The target was a redox-active protein (C_GCAxxG_C_C) from Fibrobacter.

Target sequence: MAEKISEISKKFHADKRGNCAMSVAYGYARATGKSEAEAVEAAEMFRAFGGGKAPNGACGALYAAKMMQPDHADAIEDFFKRGAQNFTKCAEIRPNKVIPCNRCVELAGEALDFLNQ

Starting minibinder sequence: SRRLRRLRRRLIRLIREFQRRFPEVVSPQLAHTFRMLIRAARRNNVTLVRLGVRFLRNFAEEIARTGNPEARRFYRRIRRAAREFLRRLERENQ

This is the structural model for those sequences.
Amino acid sequence: MAEKISEISKKFHADKRGNCAMSVAYGYARATGKSEAEAVEAAEMFRAFGGGKAPNGACGALYAAKMMQPDHADAIEDFFKRGAQNFTKCAEIRPNKVIPCNRCVELAGEALDFLNQ
Amino acid sequence: SRRLRRLRRRLIRLIREFQRRFPEVVSPQLAHTFRMLIRAARRNNVTLVRLGVRFLRNFAEEIARTGNPEARRFYRRIRRAAREFLRRLERENQ
């Protein structure tokens, strides 16, 4: 039984192994069969995109999810919005305390898990 | 292969020249992307090169917003070189 992307991503983030964007990339890579070394390398590609640094100020977790499944980017965003009061940007989510960062990671992972059904 | 090495060298040369000529348009995030793409290219890591090409596409709007048409044109050359390298790498990795 493959572990869910959301669970792996959330744990990576909770263990402080990386930022929101790294966490989603790691969880996706591991859940889809990549080795630990490969998943860490994929996560490193996203290191610069946490903390509101993704293009257009997007949530790093959401950005990473869309990058891992670009053909489904709109569906991923729609899913994320339903759990984040329609917000997609760090500048909207963090100051208004819509959801905590660890939940953003879990939510983005859940969007990817939904596509795998 | 000799063809793959030529394409990689061209890609890396263009990236370095872009950063030299247009440092004002290279955000820390773009610089990181360039560094990771070069590393992936040197290792012939098809998965990470493919991801790097996707990142480059997403910076195109940011580059355009700087209002520097020379940088925009040069950046398009980098994107083409990266896609060409990726296509060859994918073919050789089959």

All structures were predicted, and every binding outcome was inferred from them rather than measured.

In the first step, mutating binder arginine 54 to asparagine made for a worse predicted binder. Arg54 had hydrogen-bonded to the backbone of target Met67 and rested against Pro70, whereas Asn54 only grazed both. The shorter side chain probably lacked the reach in this setting. The starting design remained the template, the best design so far.

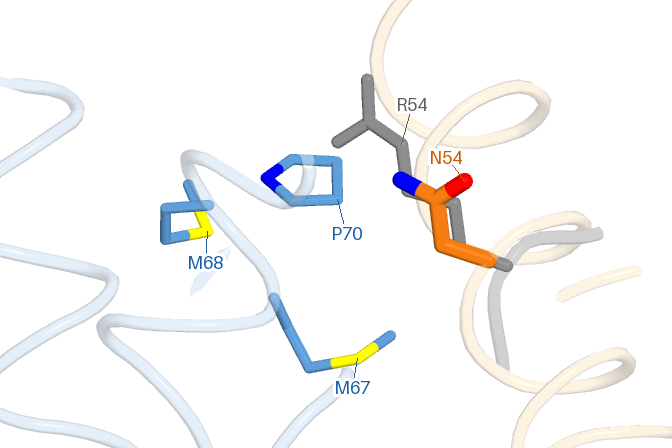
Arginine 54 (gray) to asparagine (orange), with target Met67, Met68 and Pro70 (blue). Only one of the repeated predictions is pictured each time, with dashes for its possible hydrogen bonds; only those that persist from model to model count as bonds in the text.

The predicted effect of arginine 54 to valine with asparagine 58 to methionine was strongly negative. Both new side chains lay against target Met67, and Val54 also met Pro70, but the backbone hydrogen bond disappeared. Added nonpolar contact apparently did not compensate, although neither mutation was tested alone.

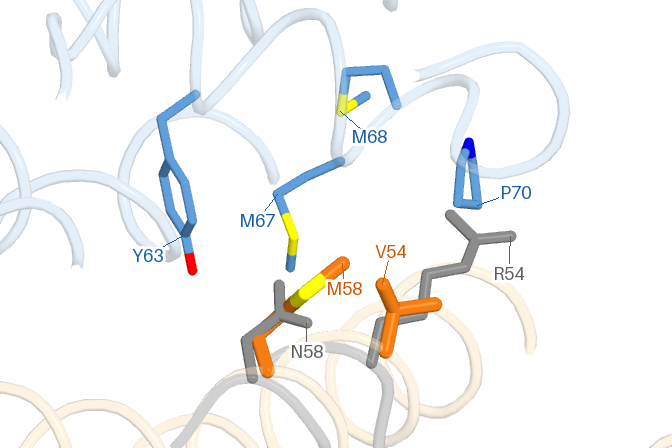
Arginine 54 to valine and asparagine 58 to methionine, with target Tyr63, Met67 and Pro70.

There was reason to expect that methionine 36 to valine with phenylalanine 59 to isoleucine made binding much weaker. Val36 still touched target Met45, but Ile59 scarcely reached target Phe49, against which the Phe59 ring had rested. Either smaller side chain may have covered this nonpolar surface less well.

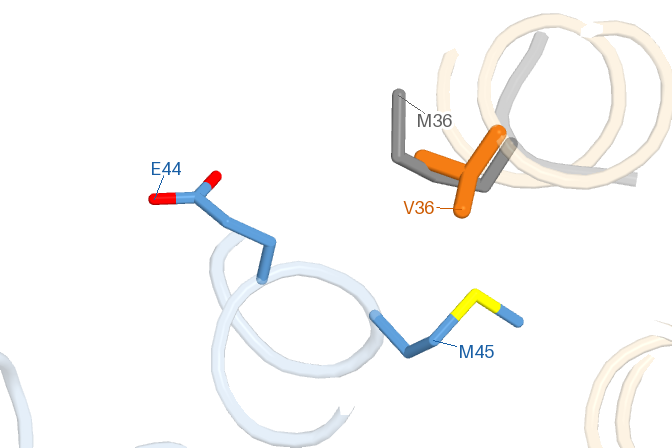
Methionine 36 to valine, with target Glu44 and Met45.

Modeling suggested that, upon mutation of glutamine 29 to tyrosine and arginine 57 to valine, the binder lost much of its affinity. Gln29 had lain against target Ala48, Phe49 and Lys53, while Arg57 only brushed target Pro70. The variant could not be placed reliably, leaving no new contacts to explain the loss.

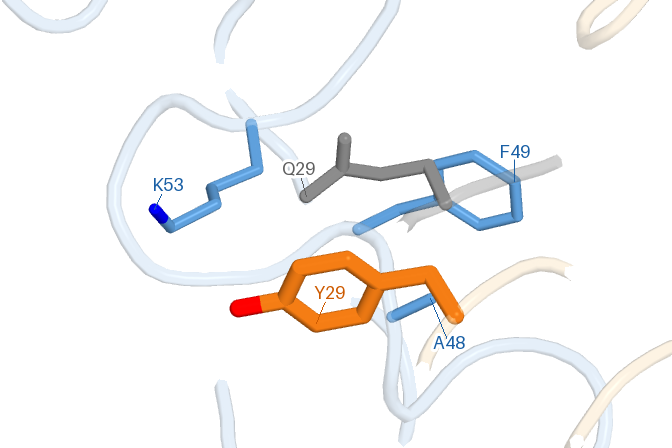
Glutamine 29 to tyrosine, with target Ala48, Phe49 and Lys53.

Together, histidine 32 to tyrosine, methionine 36 to glutamine and asparagine 58 to serine made for a better predicted binder. Tyr32 kept the hydrogen bond to the target's Glu44 backbone and the contact with Ala48, and its larger ring also reached Arg47. Gln36 stayed against target Met45. Ser58 hydrogen-bonded to target Tyr63, which Asn58 had hardly met, suggesting that a small hydroxyl group suited the site. No mutation could be credited individually, and all three entered the template.

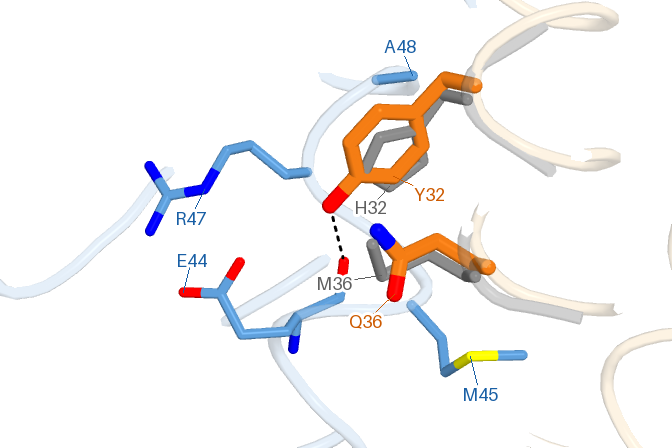
Histidine 32 to tyrosine and methionine 36 to glutamine, with target Glu44, Met45, Arg47 and Ala48.

The computed effect of arginine 43 to phenylalanine, leucine 48 to arginine and leucine 51 to aspartate was strongly negative. The salt bridge to target Glu41 passed from binder position 43 to Arg48, and Asp51 gave up nearly all of the leucine's packing against target Met45 and Phe46. A carboxylate is costly to bury beside such nonpolar residues, which plausibly contributed.

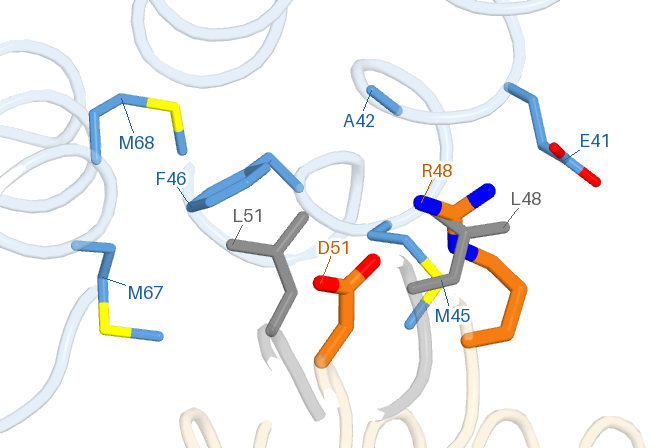
Leucine 48 to arginine and leucine 51 to aspartate, with target Glu41, Met45 and Phe46.

Arginine 54 to aspartate was expected to make binding weaker. Asp54 lost the hydrogen bond to the target's Met67 backbone and most contact with Met67 and Pro70. A likely reason was that this short, acidic side chain cannot donate a hydrogen bond to a backbone carbonyl.

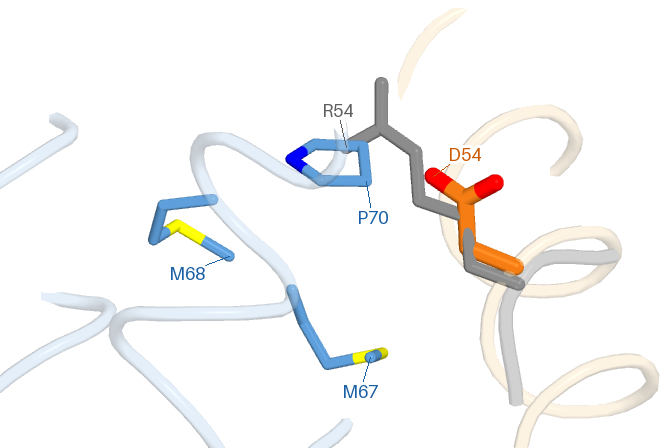
Arginine 54 to aspartate, with target Met67, Met68 and Pro70.

Upon mutation of glycine 52 to tryptophan, serine 58 to tryptophan and arginine 65 to glutamine, modeled affinity fell sharply. In the template, Gly52 lay at the edge of target Met45, while Ser58 and Arg65 hydrogen-bonded to target Tyr63 and Asn56, respectively. No dependable binding arrangement emerged, perhaps because the bulky indole rings could not fit where small residues had been.

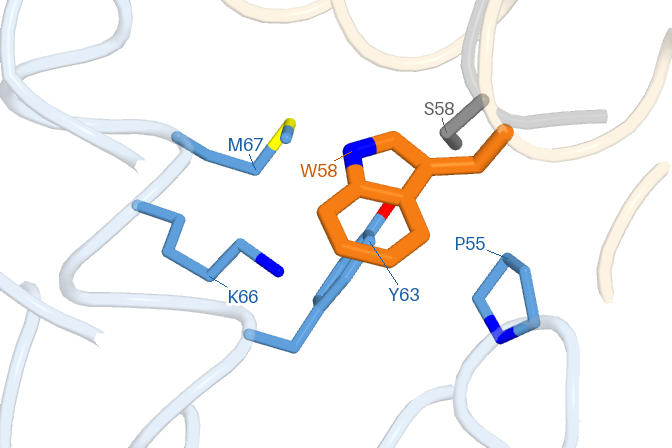
Serine 58 to tryptophan, overlaid on the template's pose, with target Pro55, Tyr63, Lys66 and Met67.

Glutamine 36 to leucine with arginine 54 to asparagine made for a worse binder in the prediction. Leu36 preserved contact with target Met45. Asn54 kept the backbone hydrogen bond to target Met67 but no longer packed against that residue, and binder Tyr32 lost target Arg47. Reduced packing may therefore have mattered in this step.

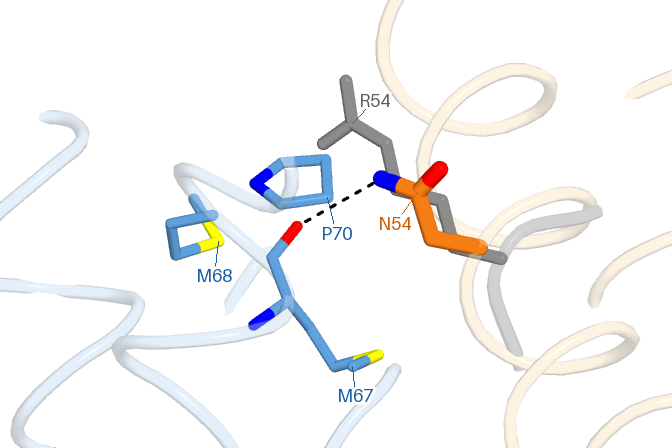
Arginine 54 to asparagine, with target Met67, Met68 and Pro70.

The modeled effect of glycine 52 to glutamine, serine 58 to asparagine and phenylalanine 59 to leucine was strongly negative. The mutations enlarged the residue beside target Met45, removed the hydroxyl bonded to target Tyr63 and replaced the ring lying on target Phe49 and Pro55. The variant's placement was too uncertain to show which mattered.

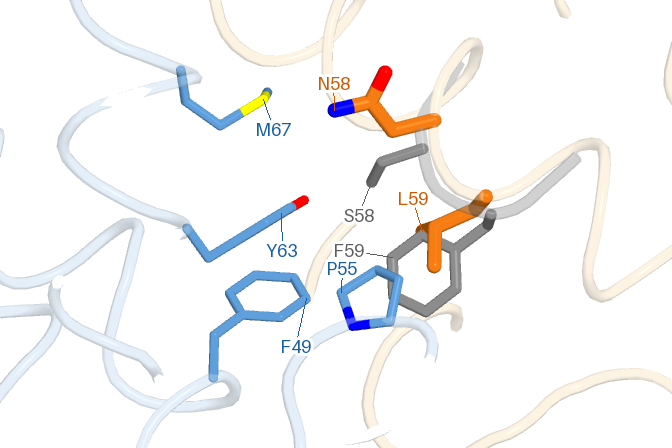
Serine 58 to asparagine and phenylalanine 59 to leucine, with target Phe49, Pro55 and Tyr63.

There was reason to expect that glycine 52 to asparagine alone made binding much weaker. As with the variants carrying tryptophan or glutamine there, no trustworthy complex was obtained. Gly52 made little contact itself, but its lack of a side chain probably let the binder's third helix sit close to target Met45.

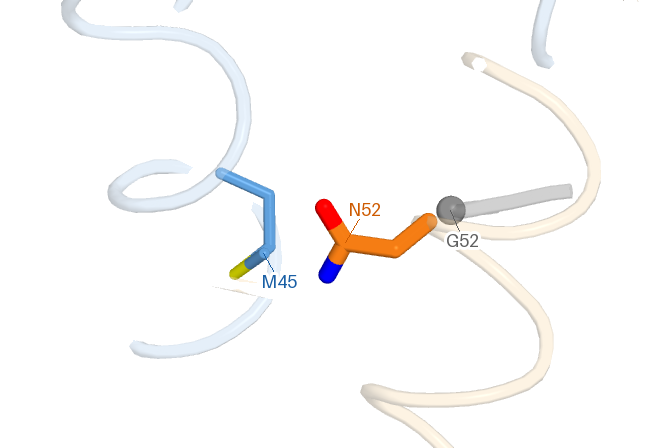
Glycine 52 to asparagine, with target Met45.

Modeling suggested that, with leucine 48 to isoleucine and phenylalanine 55 to histidine, the binder roughly retained its affinity. Ile48 added target Ala42 to its contacts with Glu41 and Met45. His55 lost target Met45 and Met67 but stayed among Phe46, Phe49 and Tyr63, hydrogen-bonding to the tyrosine. Gains and losses seemingly balanced, and the template was kept.

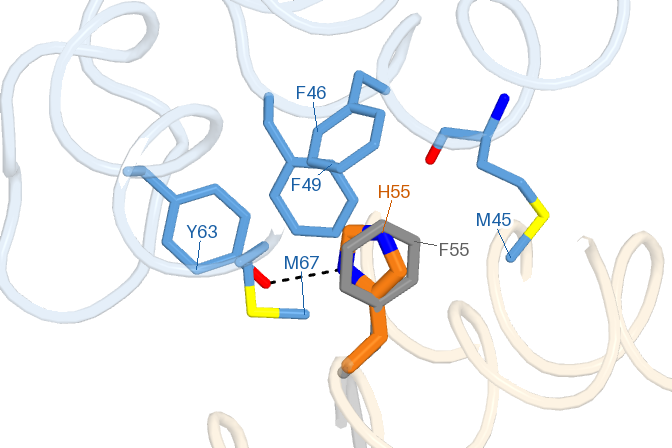
Phenylalanine 55 to histidine, with target Met45, Phe46, Phe49, Tyr63 and Met67.

Against the target, leucine 51 to isoleucine with arginine 54 to asparagine made for a better predicted binder. Ile51 kept target Met45 and Phe46 and added Met68. Asn54 retained target Pro70 and the Met67 backbone bond, though not the packing against Met67. Since Asn54 had fared worse earlier, a better fit of isoleucine, alone or in this pairing, was a plausible cause. Both mutations were carried forward.

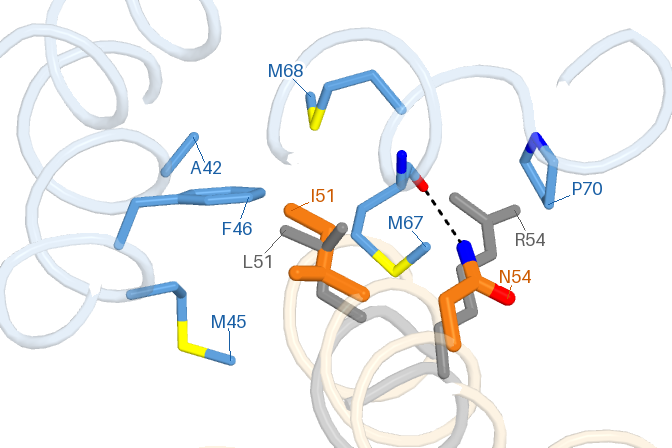
Leucine 51 to isoleucine and arginine 54 to asparagine, with target Met45, Phe46, Met67, Met68 and Pro70.

The predicted effect of leucine 48 to isoleucine with asparagine 54 back to arginine was strongly negative. Ile48 touched the same target residues as Leu48, and Arg54 regained packing against target Met67. Elsewhere, binder Asn45 gained a hydrogen bond to target Glu41, while binder Phe59 lost target Pro55. These modest changes did not explain so large a decline.

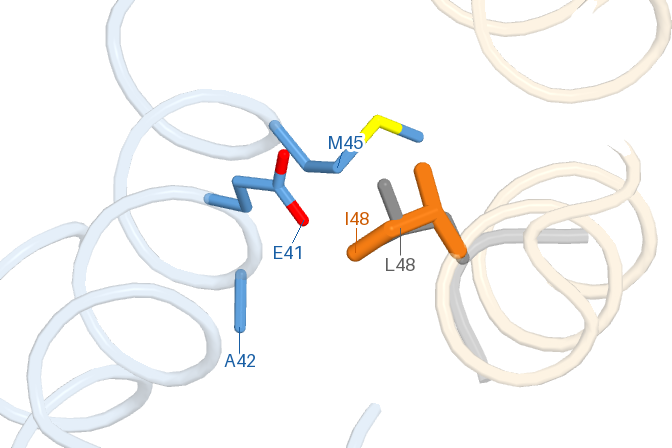
Leucine 48 to isoleucine, with target Glu41, Ala42 and Met45.

Arginine 43 to glutamate, arginine 57 to alanine and phenylalanine 59 to isoleucine were together expected to leave binding about the same. Glu43 replaced a salt bridge with a like charge near target Glu41, position 57 still made no lasting contact, and Ile59 lost target Phe49 and only skimmed Pro55. New contacts may have compensated, including a hydrogen bond from binder Gln29 to the target's Ala48 backbone and packing of binder Glu62 against target Pro55. The template was unchanged.

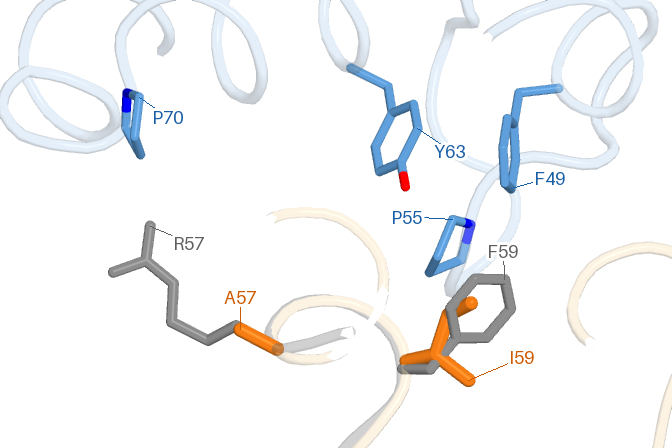
Phenylalanine 59 to isoleucine and arginine 57 to alanine, with target Phe49, Pro55 and Pro70.

Modeling suggested that, upon mutation of phenylalanine 55 to leucine, the binder gained affinity. Leu55 touched the same target residues, Met45, Phe46, Phe49, Tyr63 and Met67, and binder Ile51 now reached target Ala42. The smaller, more flexible side chain may have settled more easily into this hydrophobic patch. The mutation was kept.

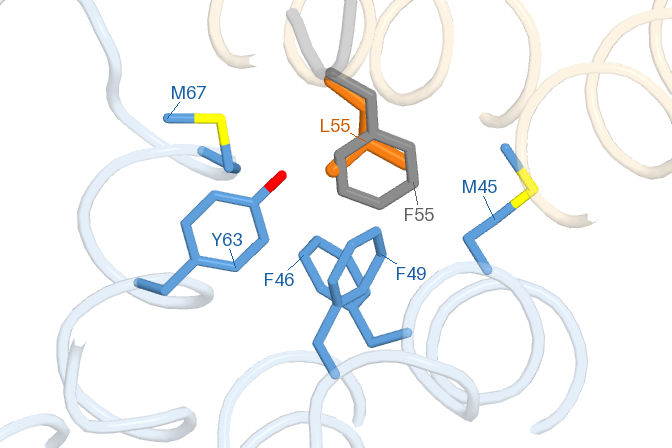
Phenylalanine 55 to leucine, with target Met45, Phe46, Phe49, Tyr63 and Met67.

The resulting design was the best overall, carrying Tyr32, Gln36, Ile51, Asn54, Leu55 and Ser58. It was predicted to bind far better than the starting design, and its interface was modeled with confidence.

Final sequence: SRRLRRLRRRLIRLIREFQRRFPEVVSPQLAYTFRQLIRAARRNNVTLVRIGVNLLRSFAEEIARTGNPEARRFYRRIRRAAREFLRRLERENQ

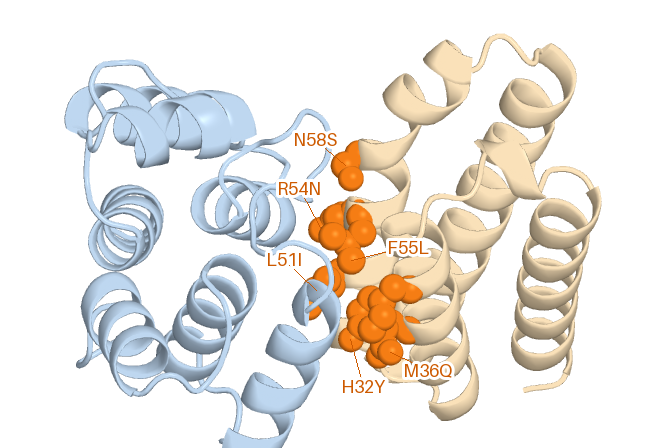
The final complex, with the target pale blue, the binder pale orange and side chains differing from the start as orange spheres.

Overall, the predictions favored a binder whose third helix covered target Met45, Phe46, Phe49, Tyr63 and Met67 with medium-sized aliphatic side chains, namely Leu48, Ile51 and Leu55, and kept glycine at position 52. Around this core, the favored design placed hydrogen-bonding side chains: binder Tyr32 at target Glu44, Asn54 at the target's Met67 backbone, Ser58 at target Tyr63 and Arg65 at target Asn56. Binder Gln29, Gln36 and Phe59 added packing, although Phe59 and the Arg43 salt bridge were dispensable in one combination, and the preference at position 54 appeared to depend on its neighbors. The predictions argued against enlarging Gly52 or placing aspartate at binder position 54. Less certainly, because these came only in combinations, they disfavored a charge at position 51 and bulky residues at positions 29 and 58.